Designing a nanobody against GrlR

The surface that the nanobody covered on GrlR, a negative regulator of type III secretion from Starkeya sp. ORNL1, was made of beta strands and their adjoining loops. It offered hydrophobic side chains, several charged and polar groups, and backbone available for hydrogen bonds.

Target sequence: MVLALGELVTNTMQNGLYVVRFETALGQGSGVVVVRDGSIGGGDTGTFYRGSYTIENRQATATITVGRYLPGWSVLGVEAATITLKGPVTWNSAALEGQGPGGIPFKCFLTLIP

Starting nanobody (VHH, 121 residues): QVQLVESGGGLVQAGDSLRLSCAASGLTSSISALGWFRQAPGREREFVASIYYRTGRTYGTDSVKGRFAISRDNAKNTMYLQMNSLKPEDTAVYYCAAVRFRGALPEESYWGQGTQVTVSS

In silico complex, binder last:
Amino acid sequence: MVLALGELVTNTMQNGLYVVRFETALGQGSGVVVVRDGSIGGGDTGTFYRGSYTIENRQATATITVGRYLPGWSVLGVEAATITLKGPVTWNSAALEGQGPGGIPFKCFLTLIP
Amino acid sequence: QVQLVESGGGLVQAGDSLRLSCAASGLTSSISALGWFRQAPGREREFVASIYYRTGRTYGTDSVKGRFAISRDNAKNTMYLQMNSLKPEDTAVYYCAAVRFRGALPEESYWGQGTQVTVSS
């Protein structure tokens, strides 16, 4: 019997490149992240993301620092925010939520790029 | 040259309603959302409610959900916060804000001077 792709269940996310789509109370957009062995990092047009995650009982908890990197901003001294995100995961996806600076609602959705 | 002016605050009793107004001028198409934040003494400023500038989609923090409603009158460039069933823990200075969002962080934020809301028990 051949297991269907996407039915292979683990308590980890597959290492790889993911599209991240974020939706907050103040704005929305998308970017890309690399997920690898408890580490996560990536960015979008104006910001970088860097942090770590753990998974327990198909629930991820991630701690992510988001900061700016483009000209006109200094990486040193640029306002950065650390966000804790939690939510369900599968081997190739995650639906996470938490709060950004000032308690703004922050949701994101990760999907593995095949 | 974005300018935001709050009004409508005051002293009310628990259970009362109050409507805050935010008169805005100088808004541009780069603004992603308008919102209300509040700051109680000794606490950090916290998010209350927001409305996406282009779509009108609204958000509210859990503690005010079902009691507060944000709305906007585009013809008057005015945003409102209708506050019902007020509680003493809603006591704070309320600020309106206009936010430009670029990437996963605000790029620019514009703030009003604030309006005091005091809810006595």
């Amino acid at each position: 019997m051949v297991l269907a792709l996407g039915e292979l269940v683990t308590n980890t996310m597959q290492n790889g490149l993911y599209v991240v789509r974020f939706e907050t109370a103040l704005g929305q957009g998308s970017g890309v992240v690399v997920v690898r062995d408890g580490s996560i990092g990536g960015g979008d047009t104006g910001t970088f993301y860097r942090g770590s995650y753990t998974i327990e009982n198909r629930q991820a908890t991630a701690t992510i620092t988001v900061g700016r990197y483009l000209p006109g901003w200094s990486v040193l001294g640029v306002e950065a925010a650390t966000i804790t995100l939690k939510g369900p995961v599968t081997w190739n996806s995650a639906a996470l939520e938490g709060q950004g600076p000032g308690g703004i609602p922050f949701k994101c959705f990760l999907t593995l790029i095949p | 040259q974005v300018q935001l002016v709050e009004s409508g605050g005051g002293l009310v009793q628990a259970g009362d309603s109050l409507r805050l107004s935010c008169a805005a001028s100088g808004l541009t198409s780069s603004i992603s959302a308008l919102g209300w934040f509040r700051q109680a003494p000794g606490r950090e400023r916290e998010f209350v409610a927001s409305i996406y500038y282009r779509t009108g989609r609204t958000y509210g923090t859990d503690s005010v959900k079902g009691r507060f409603a944000i709305s906007r009158d585009n013809a008057k460039n005015t945003m409102y916060l209708q506050m019902n069933s007020l509680k003493p823990e809603d006591t704070a200075v309320y600020y309106c804000a206009a936010v430009r969002f670029r990437g996963a962080l605000p790029e620019e934020s514009y703030w009003g001077q604030g309006t005091q809301v005091t809810v006595s028990s």

Residues are numbered sequentially along each chain, not by an antibody scheme. Every structure and outcome here was computed, and none was measured at the bench. Each design was made from and compared with the current lead, initially the starting nanobody.

Design 1. The A33P variant was predicted to bind far less tightly than the current lead. In CDR1, A33 had rested against target L26, but the variant could not be placed reliably. Proline removes a backbone NH and restricts the chain, so it may have distorted this region.

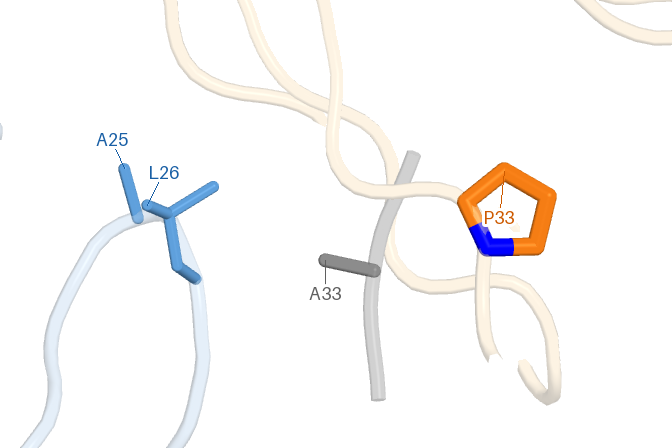
A33P overlaid on the earlier pose near target A25 and L26, with the old side chain gray, the new one orange and target residues blue. Here and below, any dashes link polar atoms that lie close in one sampled model; a bond that most other predictions lack is treated as absent in the text.

Design 2. For predicted binding, S32L was very harmful. S32 in CDR1 had hydrogen-bonded to the backbone of target L26, and no convincing complex emerged with leucine. A bulky, nonpolar side chain may have fitted poorly so close to the target's main chain.

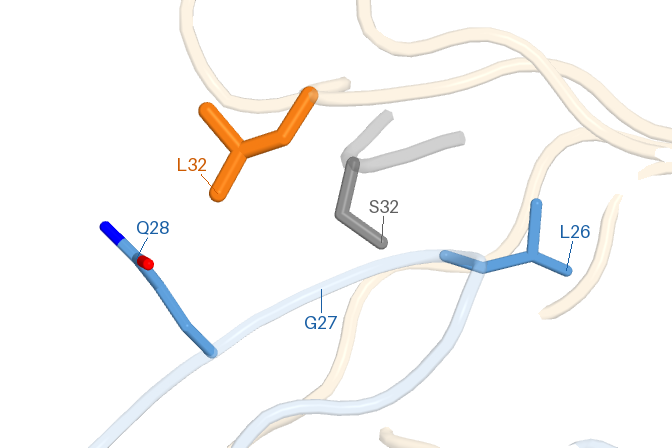
S32L beside target L26, G27 and Q28.

Design 3. Carrying P106Q, the binder was expected to bind far worse than the current lead. In CDR3, a backbone hydrogen bond to target R68 gave way to packing against R68 and W73. Binder A104 and L105 also lost contacts with target T47, suggesting that proline had held the loop in shape.

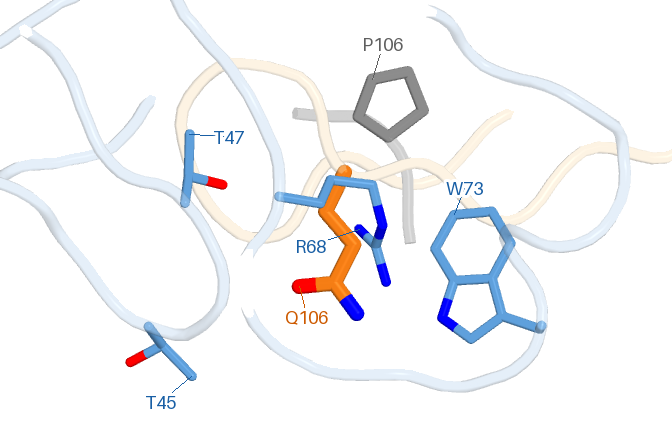
P106Q near target T47, R68 and W73, with the old binder overlaid on the new pose.

Design 4. What L105Y did to modelled binding was weaken it greatly. L105 in CDR3 had nestled against target T47, V66, G67 and R68, with a backbone hydrogen bond to R68. The variant's placement was uncertain, perhaps because tyrosine was too large for this niche.

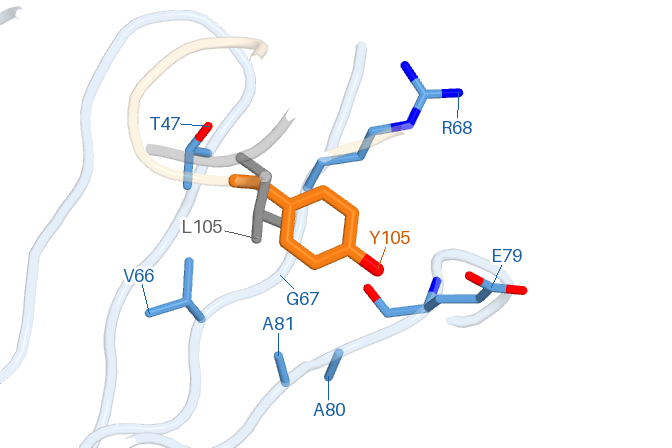
L105Y among target T47, V66, G67 and R68.

Design 5. The S50R+Y59F variant was predicted to bind much less tightly than the current lead. In CDR2, S50 had hydrogen-bonded to the backbone of target A25, while Y59 had bonded to target E23 and lain along E23 to A25. Both hydroxyls were removed and no dependable complex was found, so the blame could not be divided.

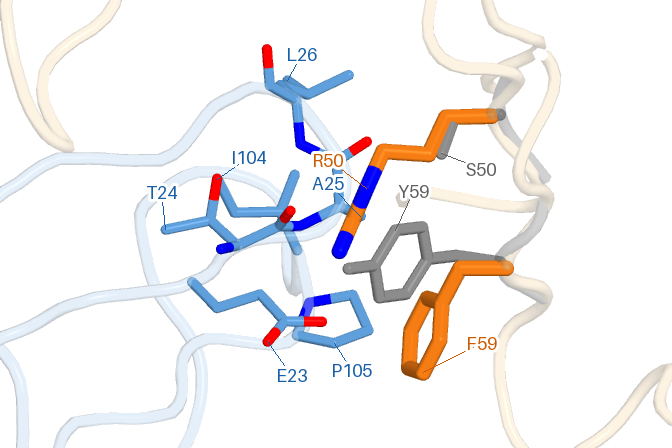
S50R+Y59F overlaid on the earlier pose near target E23, T24, A25 and L26.

Design 6. In the prediction, S50P was severely harmful to binding. Proline had no hydroxyl to reproduce serine's bond to the target A25 backbone, and the binder found no clear position. The missing bond, strain in the binder's backbone, or both could have been responsible.

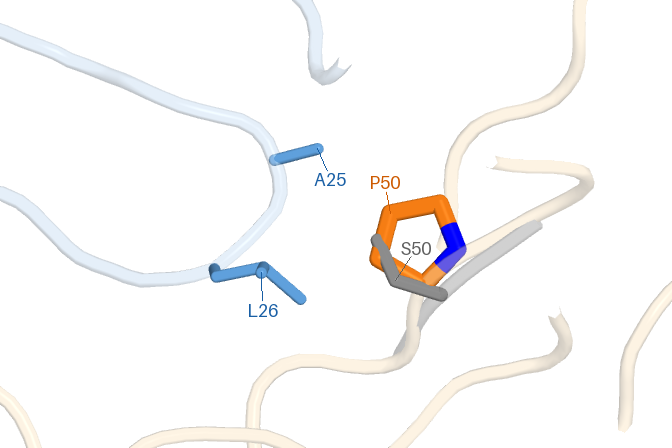
S50P overlaid on the earlier pose beside target A25 and L26.

Design 7. With Y52T, the binder was expected to bind worse than the current lead. Y52 in CDR2 had hydrogen-bonded to the backbone of target T24 and G27 and covered L26 to Q28. Threonine, probably too short to reach, made no lasting contact, and binder P106 also lost its bond to target R68.

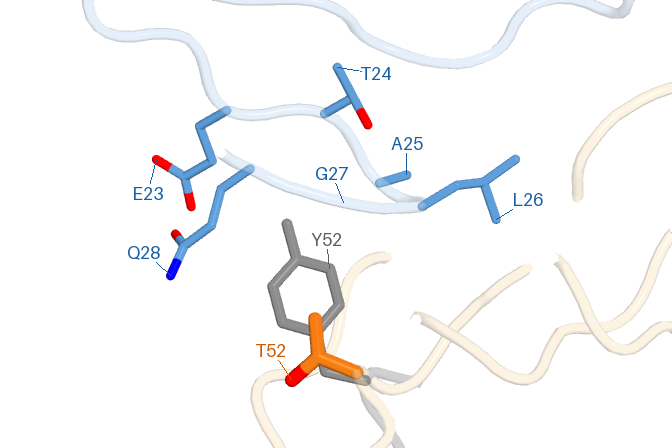
Y52T alongside target residues E23 to Q28.

Design 8. The effect of F101V was to strengthen predicted binding, and this design became the current lead. In CDR3, phenylalanine had touched target T24, L26 and G27, whereas valine kept L26 and G27. Hydrogen bonds from binder S32 to target L26 and from binder Y59 to target E23 also disappeared. These contacts did not explain the gain, though they suggested that neither bond was essential.

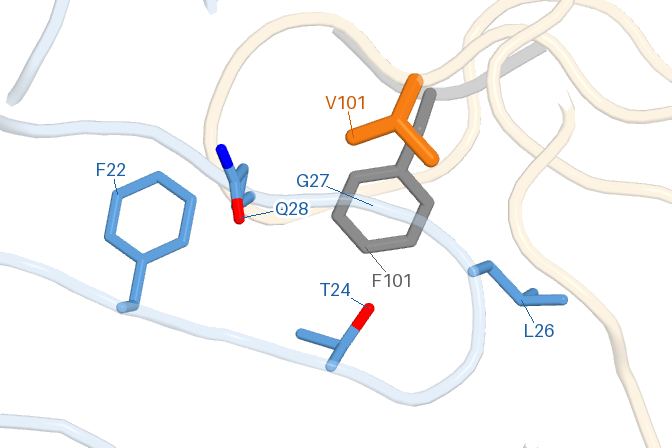
F101V near target T24, L26 and G27.

Design 9. The S50R variant was computed to bind far less tightly than the current lead. Where serine had bonded to the target A25 backbone, arginine left no trustworthy arrangement. It was therefore damaging even without Y59F, plausibly because a long, charged side chain could not occupy serine's small space.

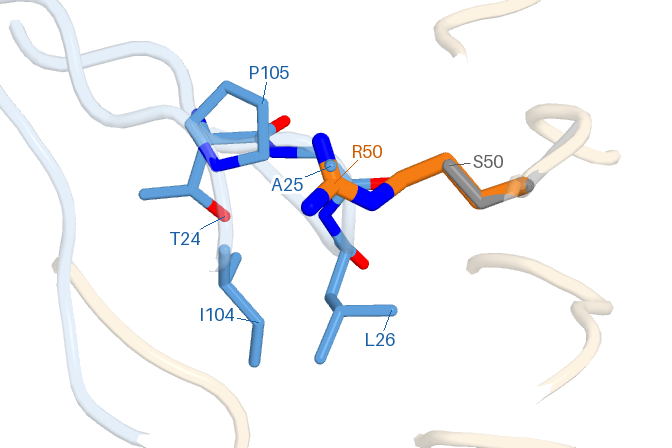
S50R overlaid on the earlier pose near target A25, L26, I104 and P105.

Design 10. For modelled binding, E107Q+E108I was harmful. In CDR3, E107 had only grazed target R68 and W73, while Q107 settled against R68. Binder position 108 made no stable contact in either form. Some contacts appeared elsewhere, but binder V101 lost target L26. Removing negative charge near target R68 may have mattered, although neither mutation was tested alone.

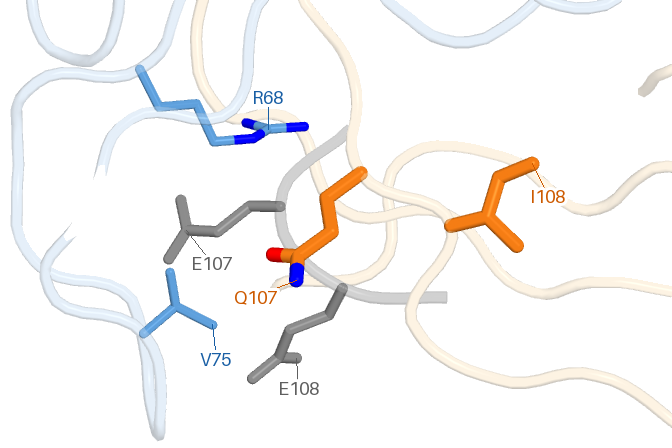
E107Q+E108I with target R68 and V75.

Design 11. Carrying L105D, the binder was predicted to bind worse than the current lead. Leucine's packing against target T47, V66 and G67 and its backbone bond to R68 gave way to glancing contacts with target T47, R68 and S74. Aspartate formed no salt bridge with that arginine, so its charge may have been partly buried without compensation.

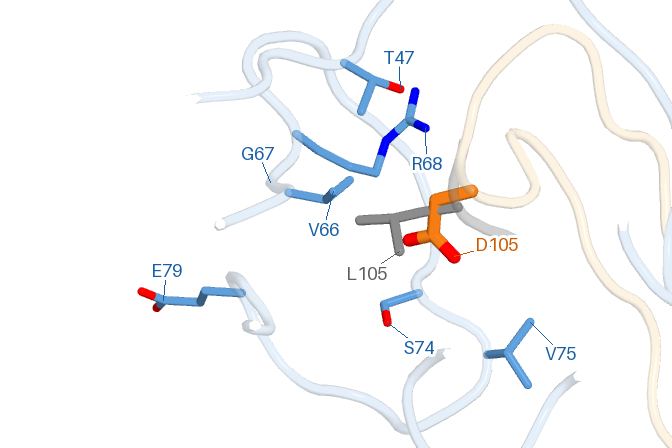
L105D among target T47, V66, R68 and S74.

Design 12. What Y52H+P106W did to computed binding was weaken it. H52 preserved the hydrogen bonds to the backbone of target T24 and G27. W106 spread over a patch including target T45, R68 and W73, but lacked proline's backbone bond to R68, and binder L105 lost target T47. The broader contact may have unseated CDR3, though histidine's share was unknown.

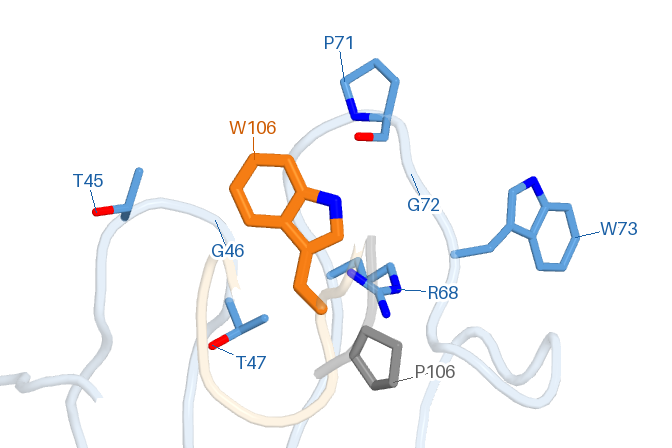
P106W near target T45, R68, G72 and W73.

Design 13. The G103A variant was expected to bind less tightly than the current lead. This CDR3 glycine had brushed target F22, D44 and T47, and alanine added only faint contacts with target T45 and R68. Despite gains elsewhere, binder A104 and L105 both lost their hold on target T47. The added methyl may have shifted a turn that suited glycine.

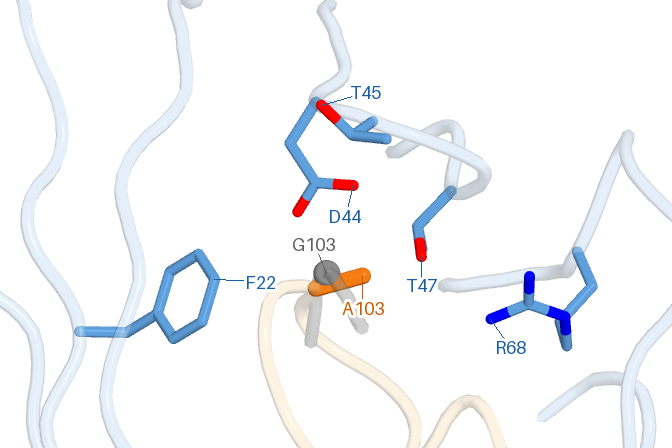
G103A beside target F22, D44, T45, T47 and R68.

Design 14. For predicted binding, L105T+E107D was beneficial, and both mutations joined F101V in the current lead. T105 gave up leucine's packing on target V66 and G67 but hydrogen-bonded to target T47 and R68. D107 kept its predecessor's charge and only skimmed the surface. Binder A104 gained target Y49 and binder S109 gained target W73, while binder Y52 and A104 lost some other contacts. Threonine's compact, neutral polarity was a plausible cause, but the mutations were never separated.

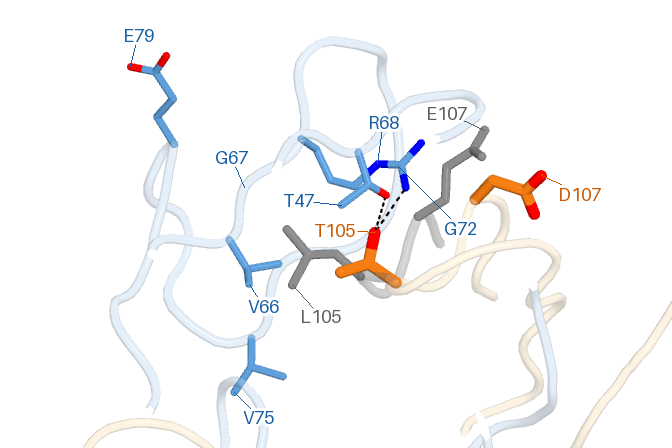
L105T+E107D near target T47, V66, R68 and G72.

Design 15. With S109G, the binder was predicted to bind better than the current lead, and the mutation was kept. S109 in CDR3 had leaned on target W73, which glycine hardly reached. Binder V99 now met that tryptophan, while binder A104 lost target F106. Removing the side chain may have let the loop settle more comfortably around target W73.

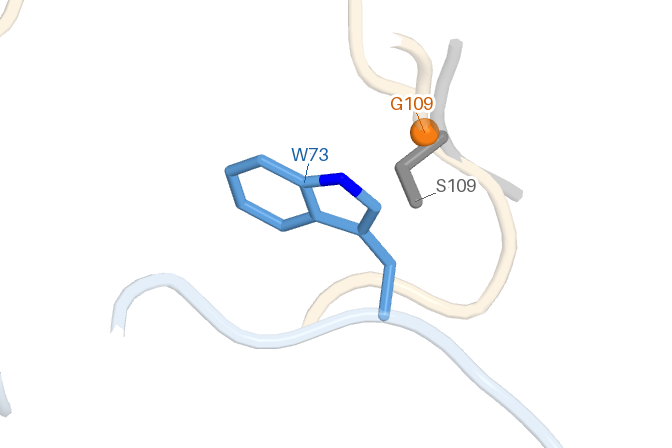
S109G beside target W73.

Design 16. The effect of S50G+T105I was to weaken modelled binding greatly. G50 lost serine's bond to the target A25 backbone. I105 lay against target T47, V66, R68 and P101 without threonine's hydrogen bonds, and binder P106 lost its backbone bonds to target R68 and W73. Added packing apparently could not replace these polar contacts, though neither mutation could be blamed alone.

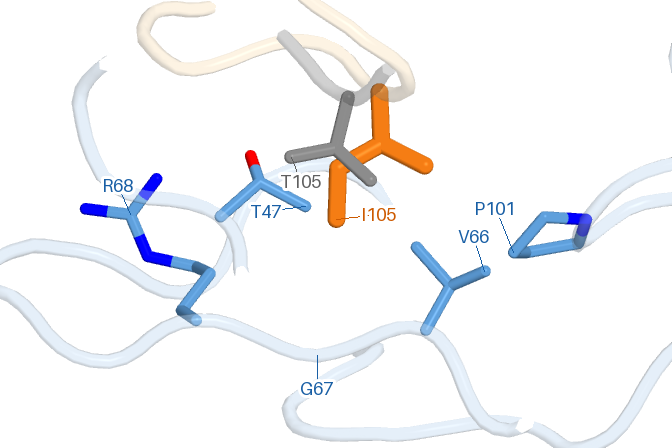
T105I among target T47, V66, R68 and P101.

The best design overall was design 15, carrying F101V+L105T+E107D+S109G. It was predicted to bind far better than the starting nanobody, with a confidently modelled interface.

Final sequence: QVQLVESGGGLVQAGDSLRLSCAASGLTSSISALGWFRQAPGREREFVASIYYRTGRTYGTDSVKGRFAISRDNAKNTMYLQMNSLKPEDTAVYYCAAVRVRGATPDEGYWGQGTQVTVSS

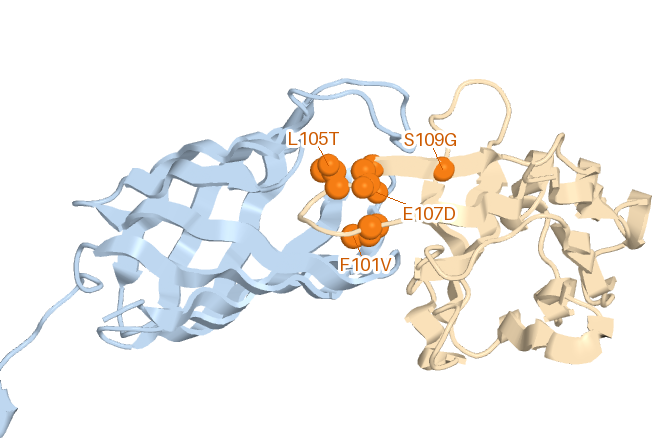
The final complex, with the target pale blue, the binder pale orange and the side chains changed by F101V+L105T+E107D+S109G as orange spheres.

The predictions favored a binder that gripped the target stretch from E23 to Q28. Compact hydrophobic side chains at binder A33, V99 and V101 met target L26. A small hydroxyl at binder S50 and a long polar aromatic at Y52 reached the target backbone, while binder R57 formed a salt bridge with target E23. The binder's framework aromatics F37, F47 and W111, never varied, together covered target W73, V75, I104 and P105.

Around target T47, R68 and W73, the predictions favored a CDR3 with glycine at 103 and 109, proline at 106, and threonine at 105 paired with an acidic residue at 107. They disfavored proline at binder 33 or 50, bulk at 32 or 50, a short side chain at 52, and tyrosine or aspartate at 105. Extra contact alone was a poor guide: modest side chains, well-placed hydrogen bonds and loop shape appeared to matter more.